Designing a nanobody against ferredoxin-1

The target was ferredoxin-1 from Cyanobacteriota: MTVYQVRLINEAQGLDCTIPVPDDQYILDIAKDNGIRLPSGCEQGDCSVCVAKLLNGQVDQREQKFLRPAEIALGYTVTCVAYPRSDCTLYTHQEQVLYQSSLYHQPNSD

The starting nanobody, numbered sequentially like the target, was: QVQLQESGGGLVQAGGSLRLSCAASGRSFYPTFAGWYRQAPGKERELVATINVQDITAYADSVRGRFTIARDNAKNTVYLQMNSLNPEDTAVYYCNAQIFEEERGTLEDYWGQGTQVTVSS

This is the structural model for those sequences.
Amino acid sequence: MTVYQVRLINEAQGLDCTIPVPDDQYILDIAKDNGIRLPSGCEQGDCSVCVAKLLNGQVDQREQKFLRPAEIALGYTVTCVAYPRSDCTLYTHQEQVLYQSSLYHQPNSD
Amino acid sequence: QVQLQESGGGLVQAGGSLRLSCAASGRSFYPTFAGWYRQAPGKERELVATINVQDITAYADSVRGRFTIARDNAKNTVYLQMNSLNPEDTAVYYCNAQIFEEERGTLEDYWGQGTQVTVSS
Repeated sequence: MTVYQVRLINEAQGLDCTIPVPDDQYILDIAKDNGIRLPSGCEQGDCSVCVAKLLNGQVDQREQKFLRPAEIALGYTVTCVAYPRSDCTLYTHQEQVLYQSSLYHQPNSD
Repeated sequence: QVQLQESGGGLVQAGGSLRLSCAASGRSFYPTFAGWYRQAPGKERELVATINVQDITAYADSVRGRFTIARDNAKNTVYLQMNSLNPEDTAVYYCNAQIFEEERGTLEDYWGQGTQVTVSS
């Protein structure tokens, strides 16, 4: 078992902290255990409420059932079923951003 | 400040190949996301290929199997290898990268100015 340092950031939420997450634990669960308030919903990888964007590092979210391949390639991460596989940084509170980019399926135009 | 610069565009015959490069200059360049978009005259800009920090890629259906995106972080460069080009691939190709700006705590989009790709029959 390896413990990775997972940084959780969202400036609009006043969030910038780093938590130790074992590689066999979900990032969202450990965040909650550390008293960090993150959005949560189904917690089974089946919805978008807990979605964040991976800025750096590696995660394993093989259990997720909501994101399409293109959304995963854009860096979206379902934190309720994501394991860290390196030290990593996640930009939290990305559900609304996900829906905006999904609905467009276009380049960012402003 | 990061500036993106595309190169490698031009005129090519159908069936030919081109390799586009997108290089960043300025401070450290570790994009959380990089991609290529294209815009043909009279059409909306569309996503062509993307690559994230885990090297997971996605492609538009119209280019899958013909185009390959790759990243070389040591050179601060993202590539788009375009094979088996056809006239429908004619467009201005734009490089895009998202970079987390630590000082501001924000995820910022950067765009290149675009490079023309023209495929003749």

Every structure and outcome here reflects a computer model's view of the interface, and none was measured in a lab.

Mutant 1. N52M replaced an asparagine in the nanobody's CDR2 that hydrogen-bonded to the backbone of target I72 and rested against A73. Binding was expected to fall sharply relative to the starting design, which remained the reference (the best design so far). The model could not place the mutant reliably. Methionine is longer and lacks the amide that probably made that bond.

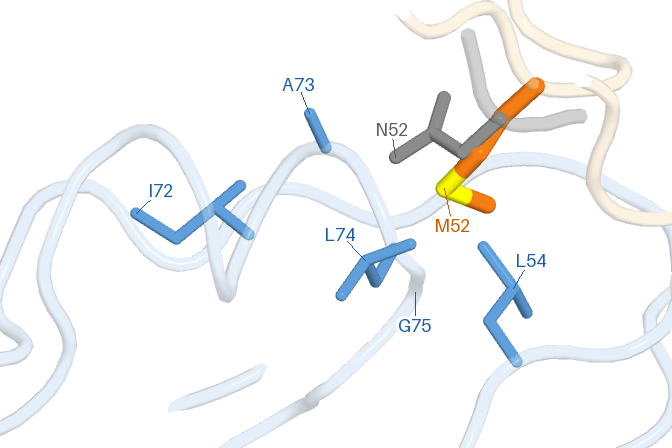
N52M near target I72, A73 and L74, with the old side chain gray, the new one orange and target residues blue. Each close-up shows one of several predicted models, with close polar atoms joined by dashes; the description keeps to bonds found in a majority of the models.

Mutant 2. F33S, in CDR1, removed a ring that lay against target L74. The predicted interaction was strongly favored, and this became the reference. Serine still touched L74, while binder T50 reached target A73 and binder N52 gained a backbone-to-backbone hydrogen bond with it. The smaller residue may have let CDR2 settle closer to the target's helix.

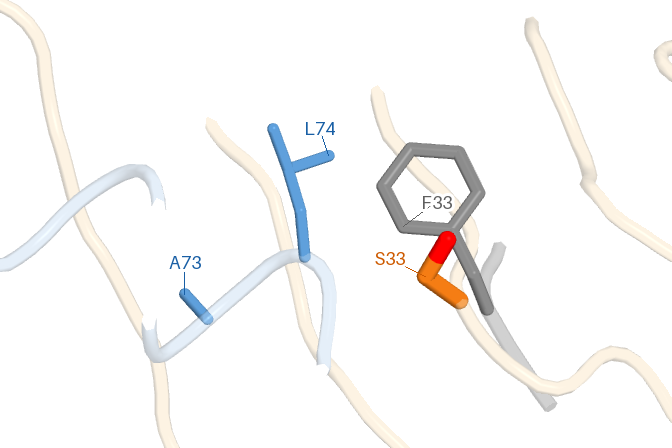
F33S beside target A73 and L74.

Mutant 3. Q54W replaced a CDR2 glutamine that touched target L54 and hydrogen-bonded to Q58 and the backbone of V59. The model suggested much weaker binding, so the reference stayed. No dependable complex emerged. A rigid indole probably could not reproduce the bonds that glutamine's flexible arm made with this loop.

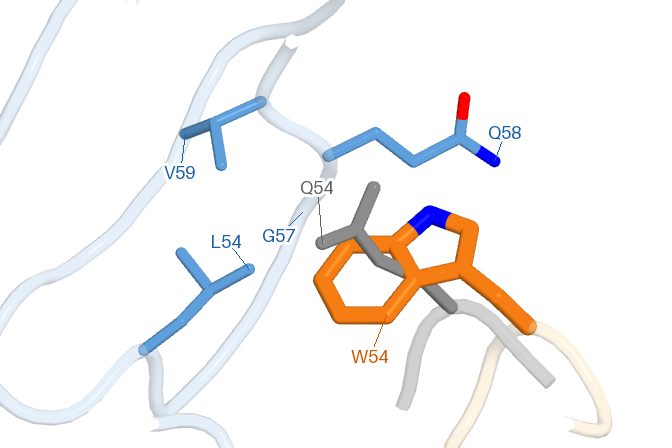
Q54W with target L54, G57, Q58 and V59.

Mutant 4. A58G removed a CDR2 methyl group that sat against target A70. The predicted effect was about neutral, and the reference kept alanine. Glycine only grazed target A70, A73 and Y104, suggesting that the methyl contributed little.

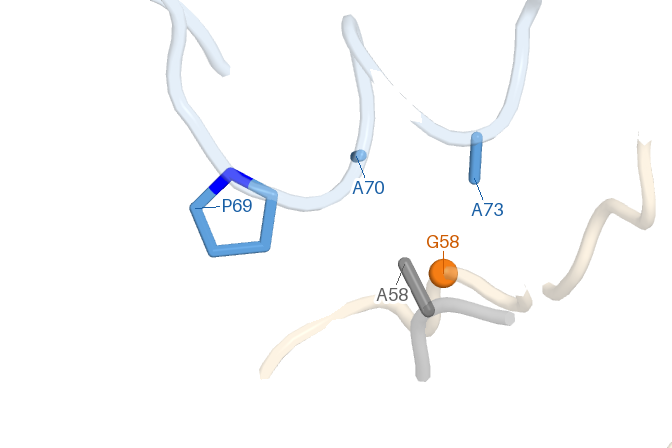
A58G near target P69, A70 and A73.

Mutant 5. N52D put an acid in place of the amide at the position bonded to the backbones of target I72 and A73. Binding was expected to decrease, and the replacement was dropped. Aspartate kept the A73 contacts but lost the I72 bond, and binder Q54 lost its bond to target Q58. Aspartate has nearly the same shape as asparagine, so the likely problem was that its side chain cannot donate a hydrogen bond to a backbone carbonyl.

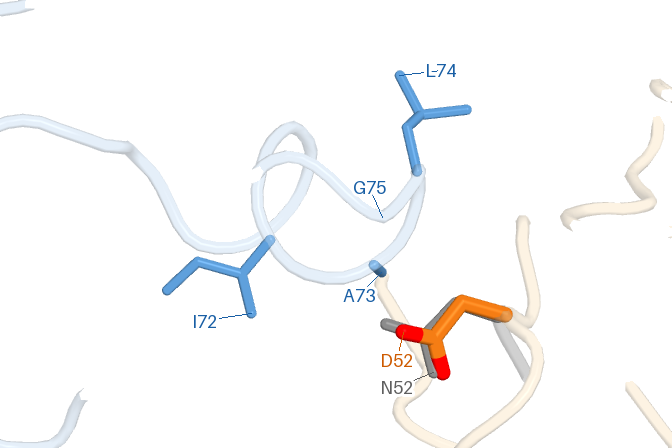
N52D beside target I72, A73, L74 and G75.

Mutant 6. Q54S shortened the glutamine that reached target L54, Q58 and V59. The modelled interaction was heavily disfavored, leaving the reference unchanged. Serine bonded to the backbone of target G57 instead and lost the original contacts. Polarity alone was apparently not enough without glutamine's reach.

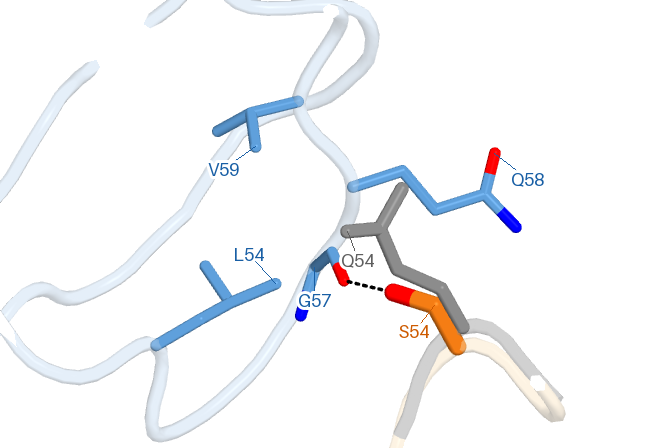
Q54S with target L54, G57, Q58 and V59.

Mutant 7. S33V, Q54Y, F100I and E102Y came together. Binder S33 had touched target L74, and Q54 had bonded to Q58 and V59. In CDR3, F100 had rested on target I9, L55 and Y91, and E102 had formed a salt bridge with R7. The mutant was predicted to bind far worse and was set aside. Its placement was uncertain. Losing Q54 could have been enough, given the earlier replacements there, but no single change could be blamed.

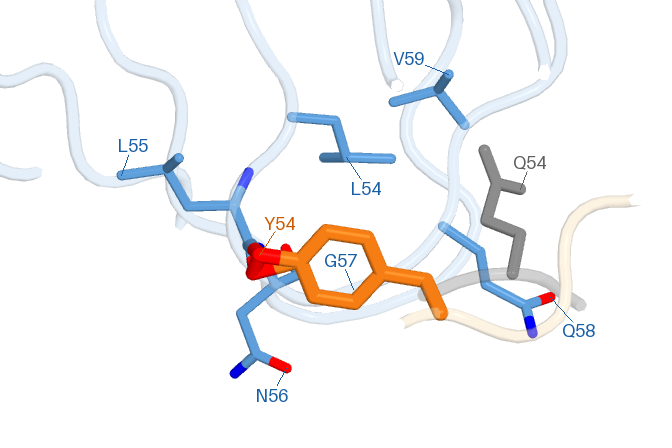
Q54Y near target L54, Q58 and V59.

Mutant 8. F100I, G105R, T106S and L107D all altered CDR3. F100 and L107 had together covered target I9, K53, L55 and Y91, while G105 and T106 had only brushed the surface. The computed effect was very unfavorable, and none was kept. The model found no convincing arrangement. Removing a ring and putting a charge against a largely hydrophobic patch may both have hurt.

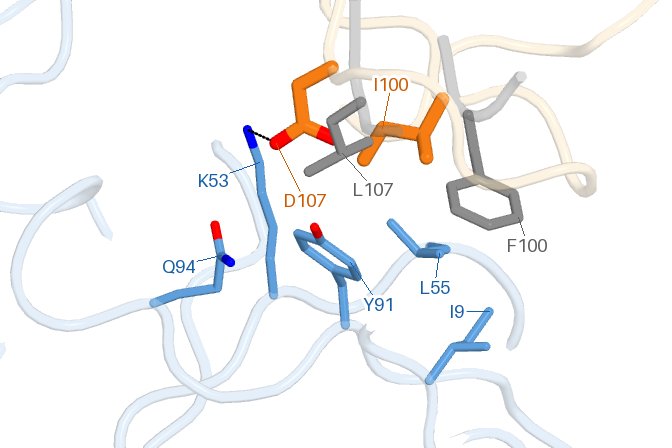
L107D and F100I with target I9, K53, L55 and Y91.

Mutant 9. N52F, A58G, E102D and L107F changed the residues contacting, respectively, target I72 and A73, A70, R7, and the patch around L55. Binding was expected to drop steeply, so the reference stood. No reliable complex was obtained. A58G had been tolerated alone, which made the lost N52 amide a likelier cause, though the CDR3 changes could have contributed.

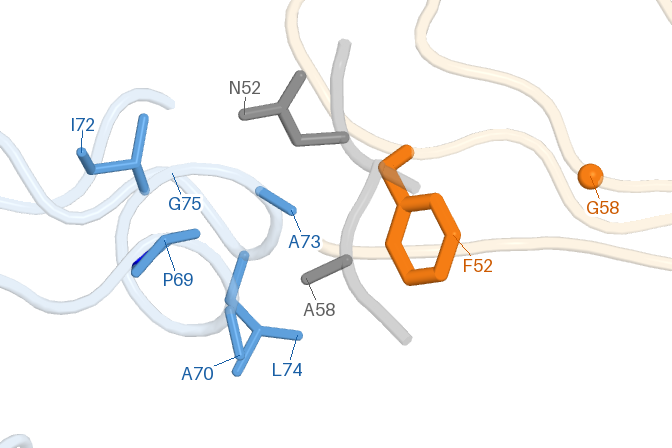
N52F and A58G near target A70, I72 and A73.

Mutant 10. T32S, S33F, Q98H and D109N were combined. Binder T32 had touched target L55, S33 had touched L74, and Q98 had hydrogen-bonded to K53, while D109 had no lasting contact. The predicted interaction was strongly disfavored, and the set was discarded. The new residues kept those contacts, but binder T50 lost target A73 and Q54 lost its bond to Q58. The returning phenylalanine was the natural suspect, since it reversed the earlier gain.

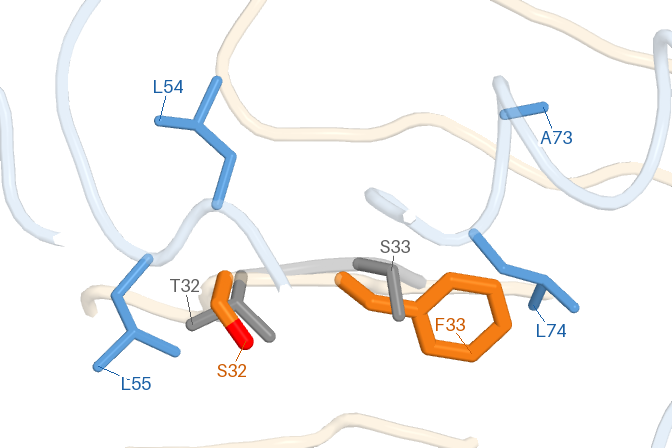
T32S and S33F with target L54, L55, A73 and L74.

Mutant 11. S33Y, I56V, Y59R and R104I were tried next. Binder S33 had met target L74, I56 had lain against I72 and A73, Y59 had made no persistent contact, and R104 had skimmed E11. The model pointed to much poorer binding, and the reference was retained. Tyrosine still met L74, but valine no longer reached I72, and binder Q54 lost its bond to target Q58. A ring at binder position 33 and a shorter residue at 56 may both have loosened the fit.

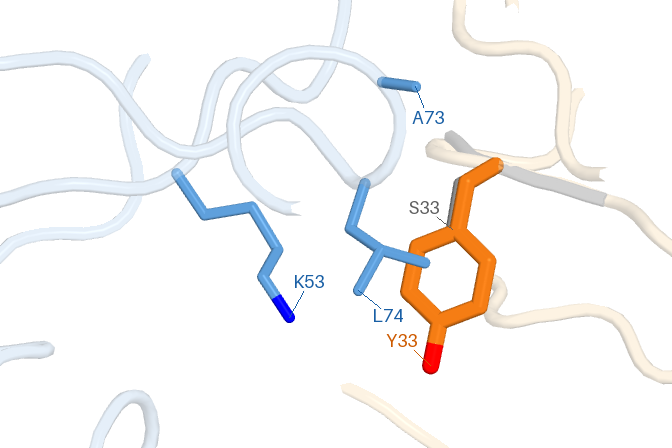
S33Y beside target K53, A73 and L74.

Mutant 12. A58L enlarged the alanine facing target A70. The predicted effect was highly unfavorable, so alanine stayed. Leucine still touched A70, but binder T50 lost target A73 and L74, and N52 traded its backbone-to-backbone bond with A73 for a different hydrogen bond to that backbone. With glycine tolerated here, the likely explanation was that extra bulk wedged CDR2 away from the helix.

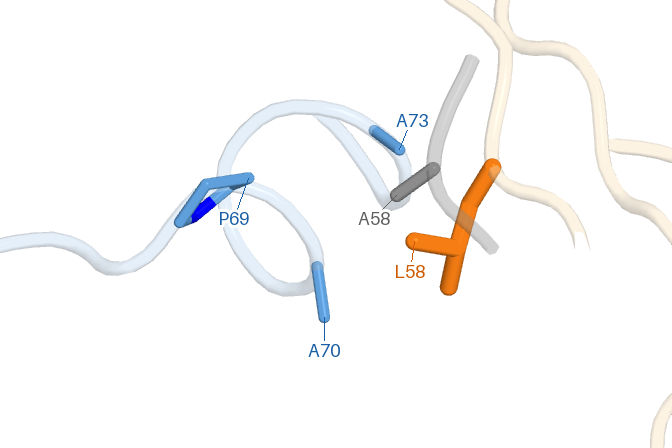
A58L near target P69, A70 and A73.

Mutant 13. G105L added a side chain where CDR3 had only grazed target E11 and Y91. Binding was expected to increase, and this became the reference. Leucine nestled against target I9 and E11, and its backbone hydrogen-bonded to Y91. It may have helped by extending the hydrophobic cover or by steadying the loop.

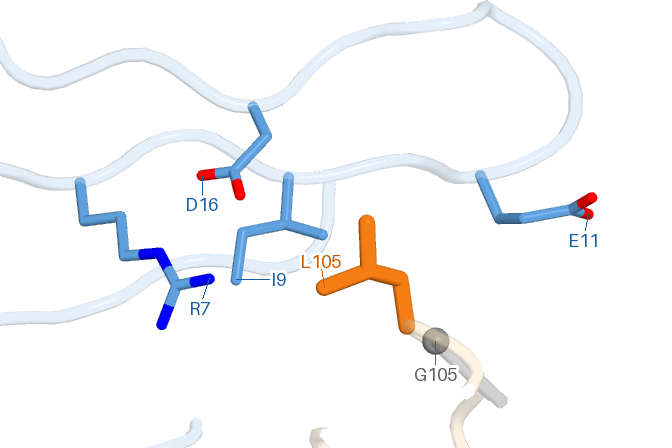
G105L with target R7, I9, E11 and D16.

Mutant 14. T32Y, N52G, T57V and F100Y replaced residues that had touched, in turn, target L55, I72 and A73, A73 faintly, and the I9, L55 and Y91 patch. The modelled interaction was greatly disfavored, and none was carried forward. Both tyrosines kept the old contacts, but glycine retained only the backbone bond to A73. Binder P31 gained target N56, while T50, Q98 and L105 each lost some packing. The missing N52 side chain was a plausible, unproven cause.

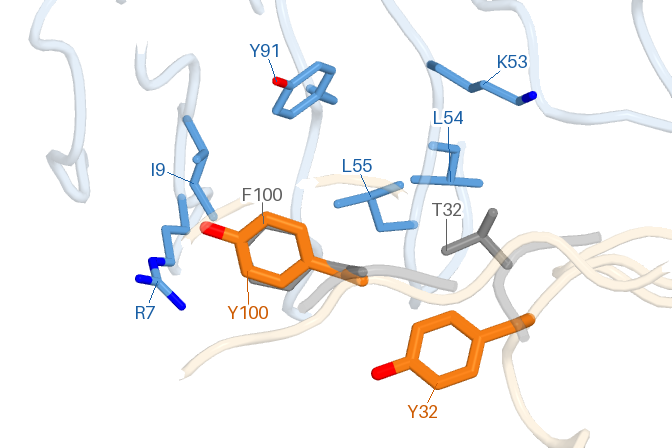
F100Y and T32Y near target I9, L54, L55 and Y91.

Mutant 15. Y30L, P31I, T32S and Q98N changed CDR1 and CDR3. Binder Y30 and P31 had lacked steady contacts, T32 had rested on target L55, and Q98 had bonded to and lain against K53. The mutant was predicted to bind better and became the reference. Binder S32 and S33 now hydrogen-bonded to the backbones of target L54 and L74, respectively. N98 kept the K53 bond, and L30 and I31 lightly touched L55. CDR1 may have seated more closely, but no replacement could be credited alone, and T32S had also appeared in a poorer mutant.

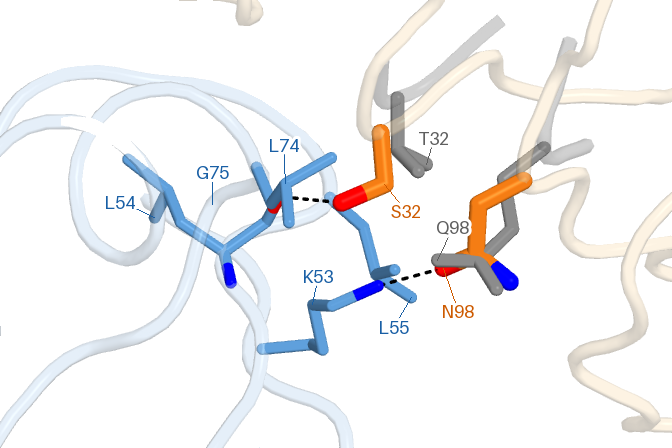
T32S and Q98N with target K53, L54, L55 and L74.

Mutant 16. L105G removed the leucine lying against target I9 and E11. The computed effect was roughly neutral, and the reference kept leucine. Glycine lost that packing but preserved the backbone bond to target Y91. In this background the side chain seemed dispensable, perhaps because the loop held its position without it.

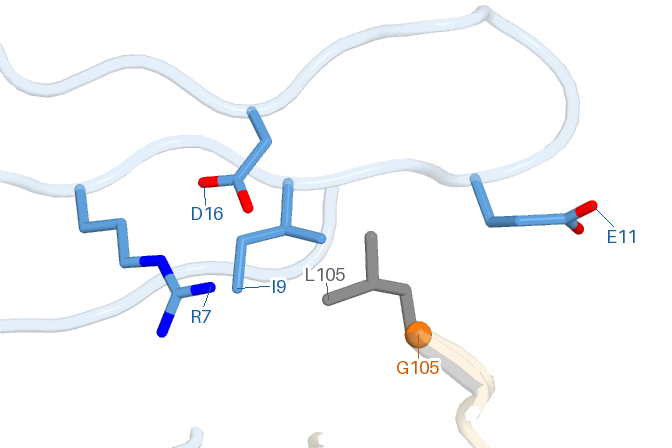
L105G with target R7, I9, E11 and D16.

Mutant 17. N52R put a long, charged side chain at the position bonded to target I72 and A73. Binding was expected to decline greatly, and asparagine stayed. The nanobody shifted, with arginine lying against target L74. Binder S33 lost L74 entirely, and S32 moved its backbone partner from target L54 to L55. Arginine can donate hydrogen bonds but was probably too long for this site.

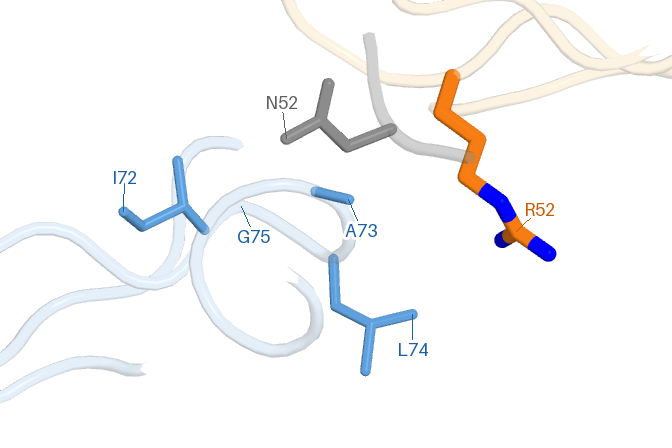
N52R beside target I72, A73, L74 and G75.

Mutant 18. T50A trimmed a CDR2 threonine resting against target A73 and L74. The predicted interaction was essentially unaffected, and the reference kept threonine. Alanine held both contacts, although binder I56 lost target A73. The hydroxyl appeared unnecessary.

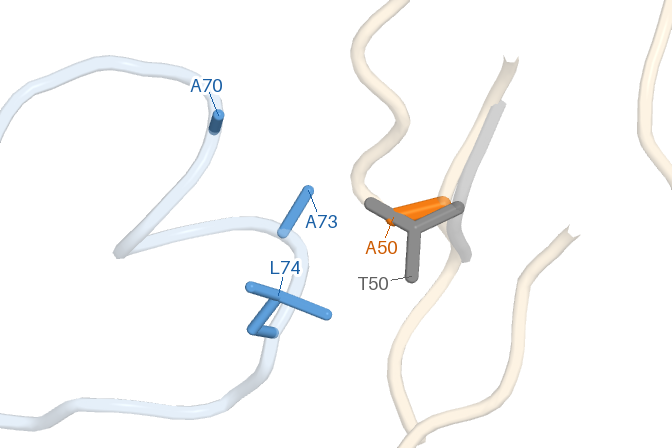
T50A near target A70, A73 and L74.

Mutant 19. S33Q, N52W, A58L and E102D altered the residues bonded to target L74, bonded to I72 and A73, touching A70, and paired with R7. The model suggested far weaker binding, so the set was rejected. It gave no trustworthy placement. Several larger side chains probably crowded the helix at once, and A58L had already fared badly alone.

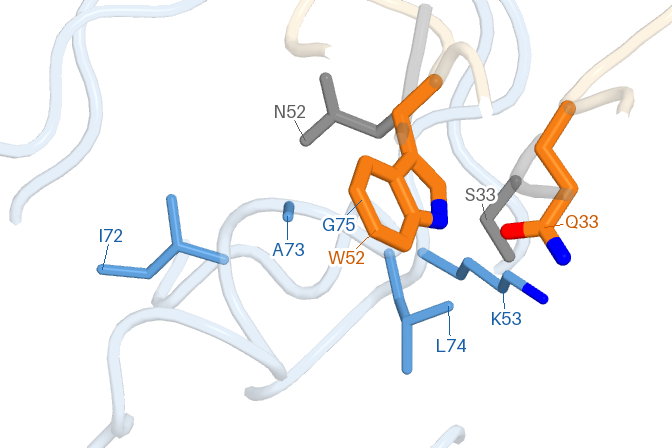
N52W and S33Q with target I72, A73 and L74.

The best design overall was mutant 15, carrying Y30L, P31I, T32S, F33S, Q98N and G105L. Its interface was modelled with confidence, and it was predicted to bind far better than the starting nanobody.

Its sequence was: QVQLQESGGGLVQAGGSLRLSCAASGRSFLISSAGWYRQAPGKERELVATINVQDITAYADSVRGRFTIARDNAKNTVYLQMNSLNPEDTAVYYCNANIFEEERLTLEDYWGQGTQVTVSS

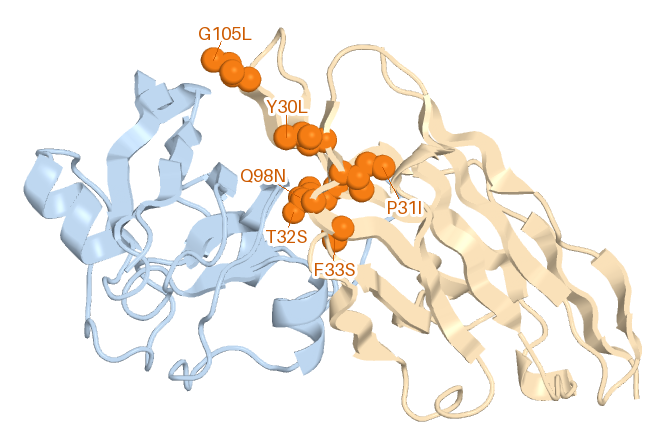
The final complex, with the target pale blue, the binder pale orange and side chains that differ from the start as orange spheres.

Against this target, the predictions favored small side chains and well-placed hydrogen bonds along the helix spanning A70 to L74. That meant serine at binder position 33, asparagine at 52, alanine or glycine at 58, and threonine or alanine at 50, with I56 alongside. Binder Q54 supplied the length and polarity to reach the backbone of target V59, while S32 and V53 met the strand at L54 and L55.

In CDR3, the favored design covered the target's I9, L55 and Y91 patch with hydrophobic F100 and L107, flanked by N98 bonding to target K53 and E102 pairing with R7. None of these was changed alone, so their individual importance was less certain. Leucine at binder position 105 helped in one background and was optional in another. The predictions argued most clearly against replacing binder N52 or Q54, putting an aromatic ring at 33, or adding bulk at 58.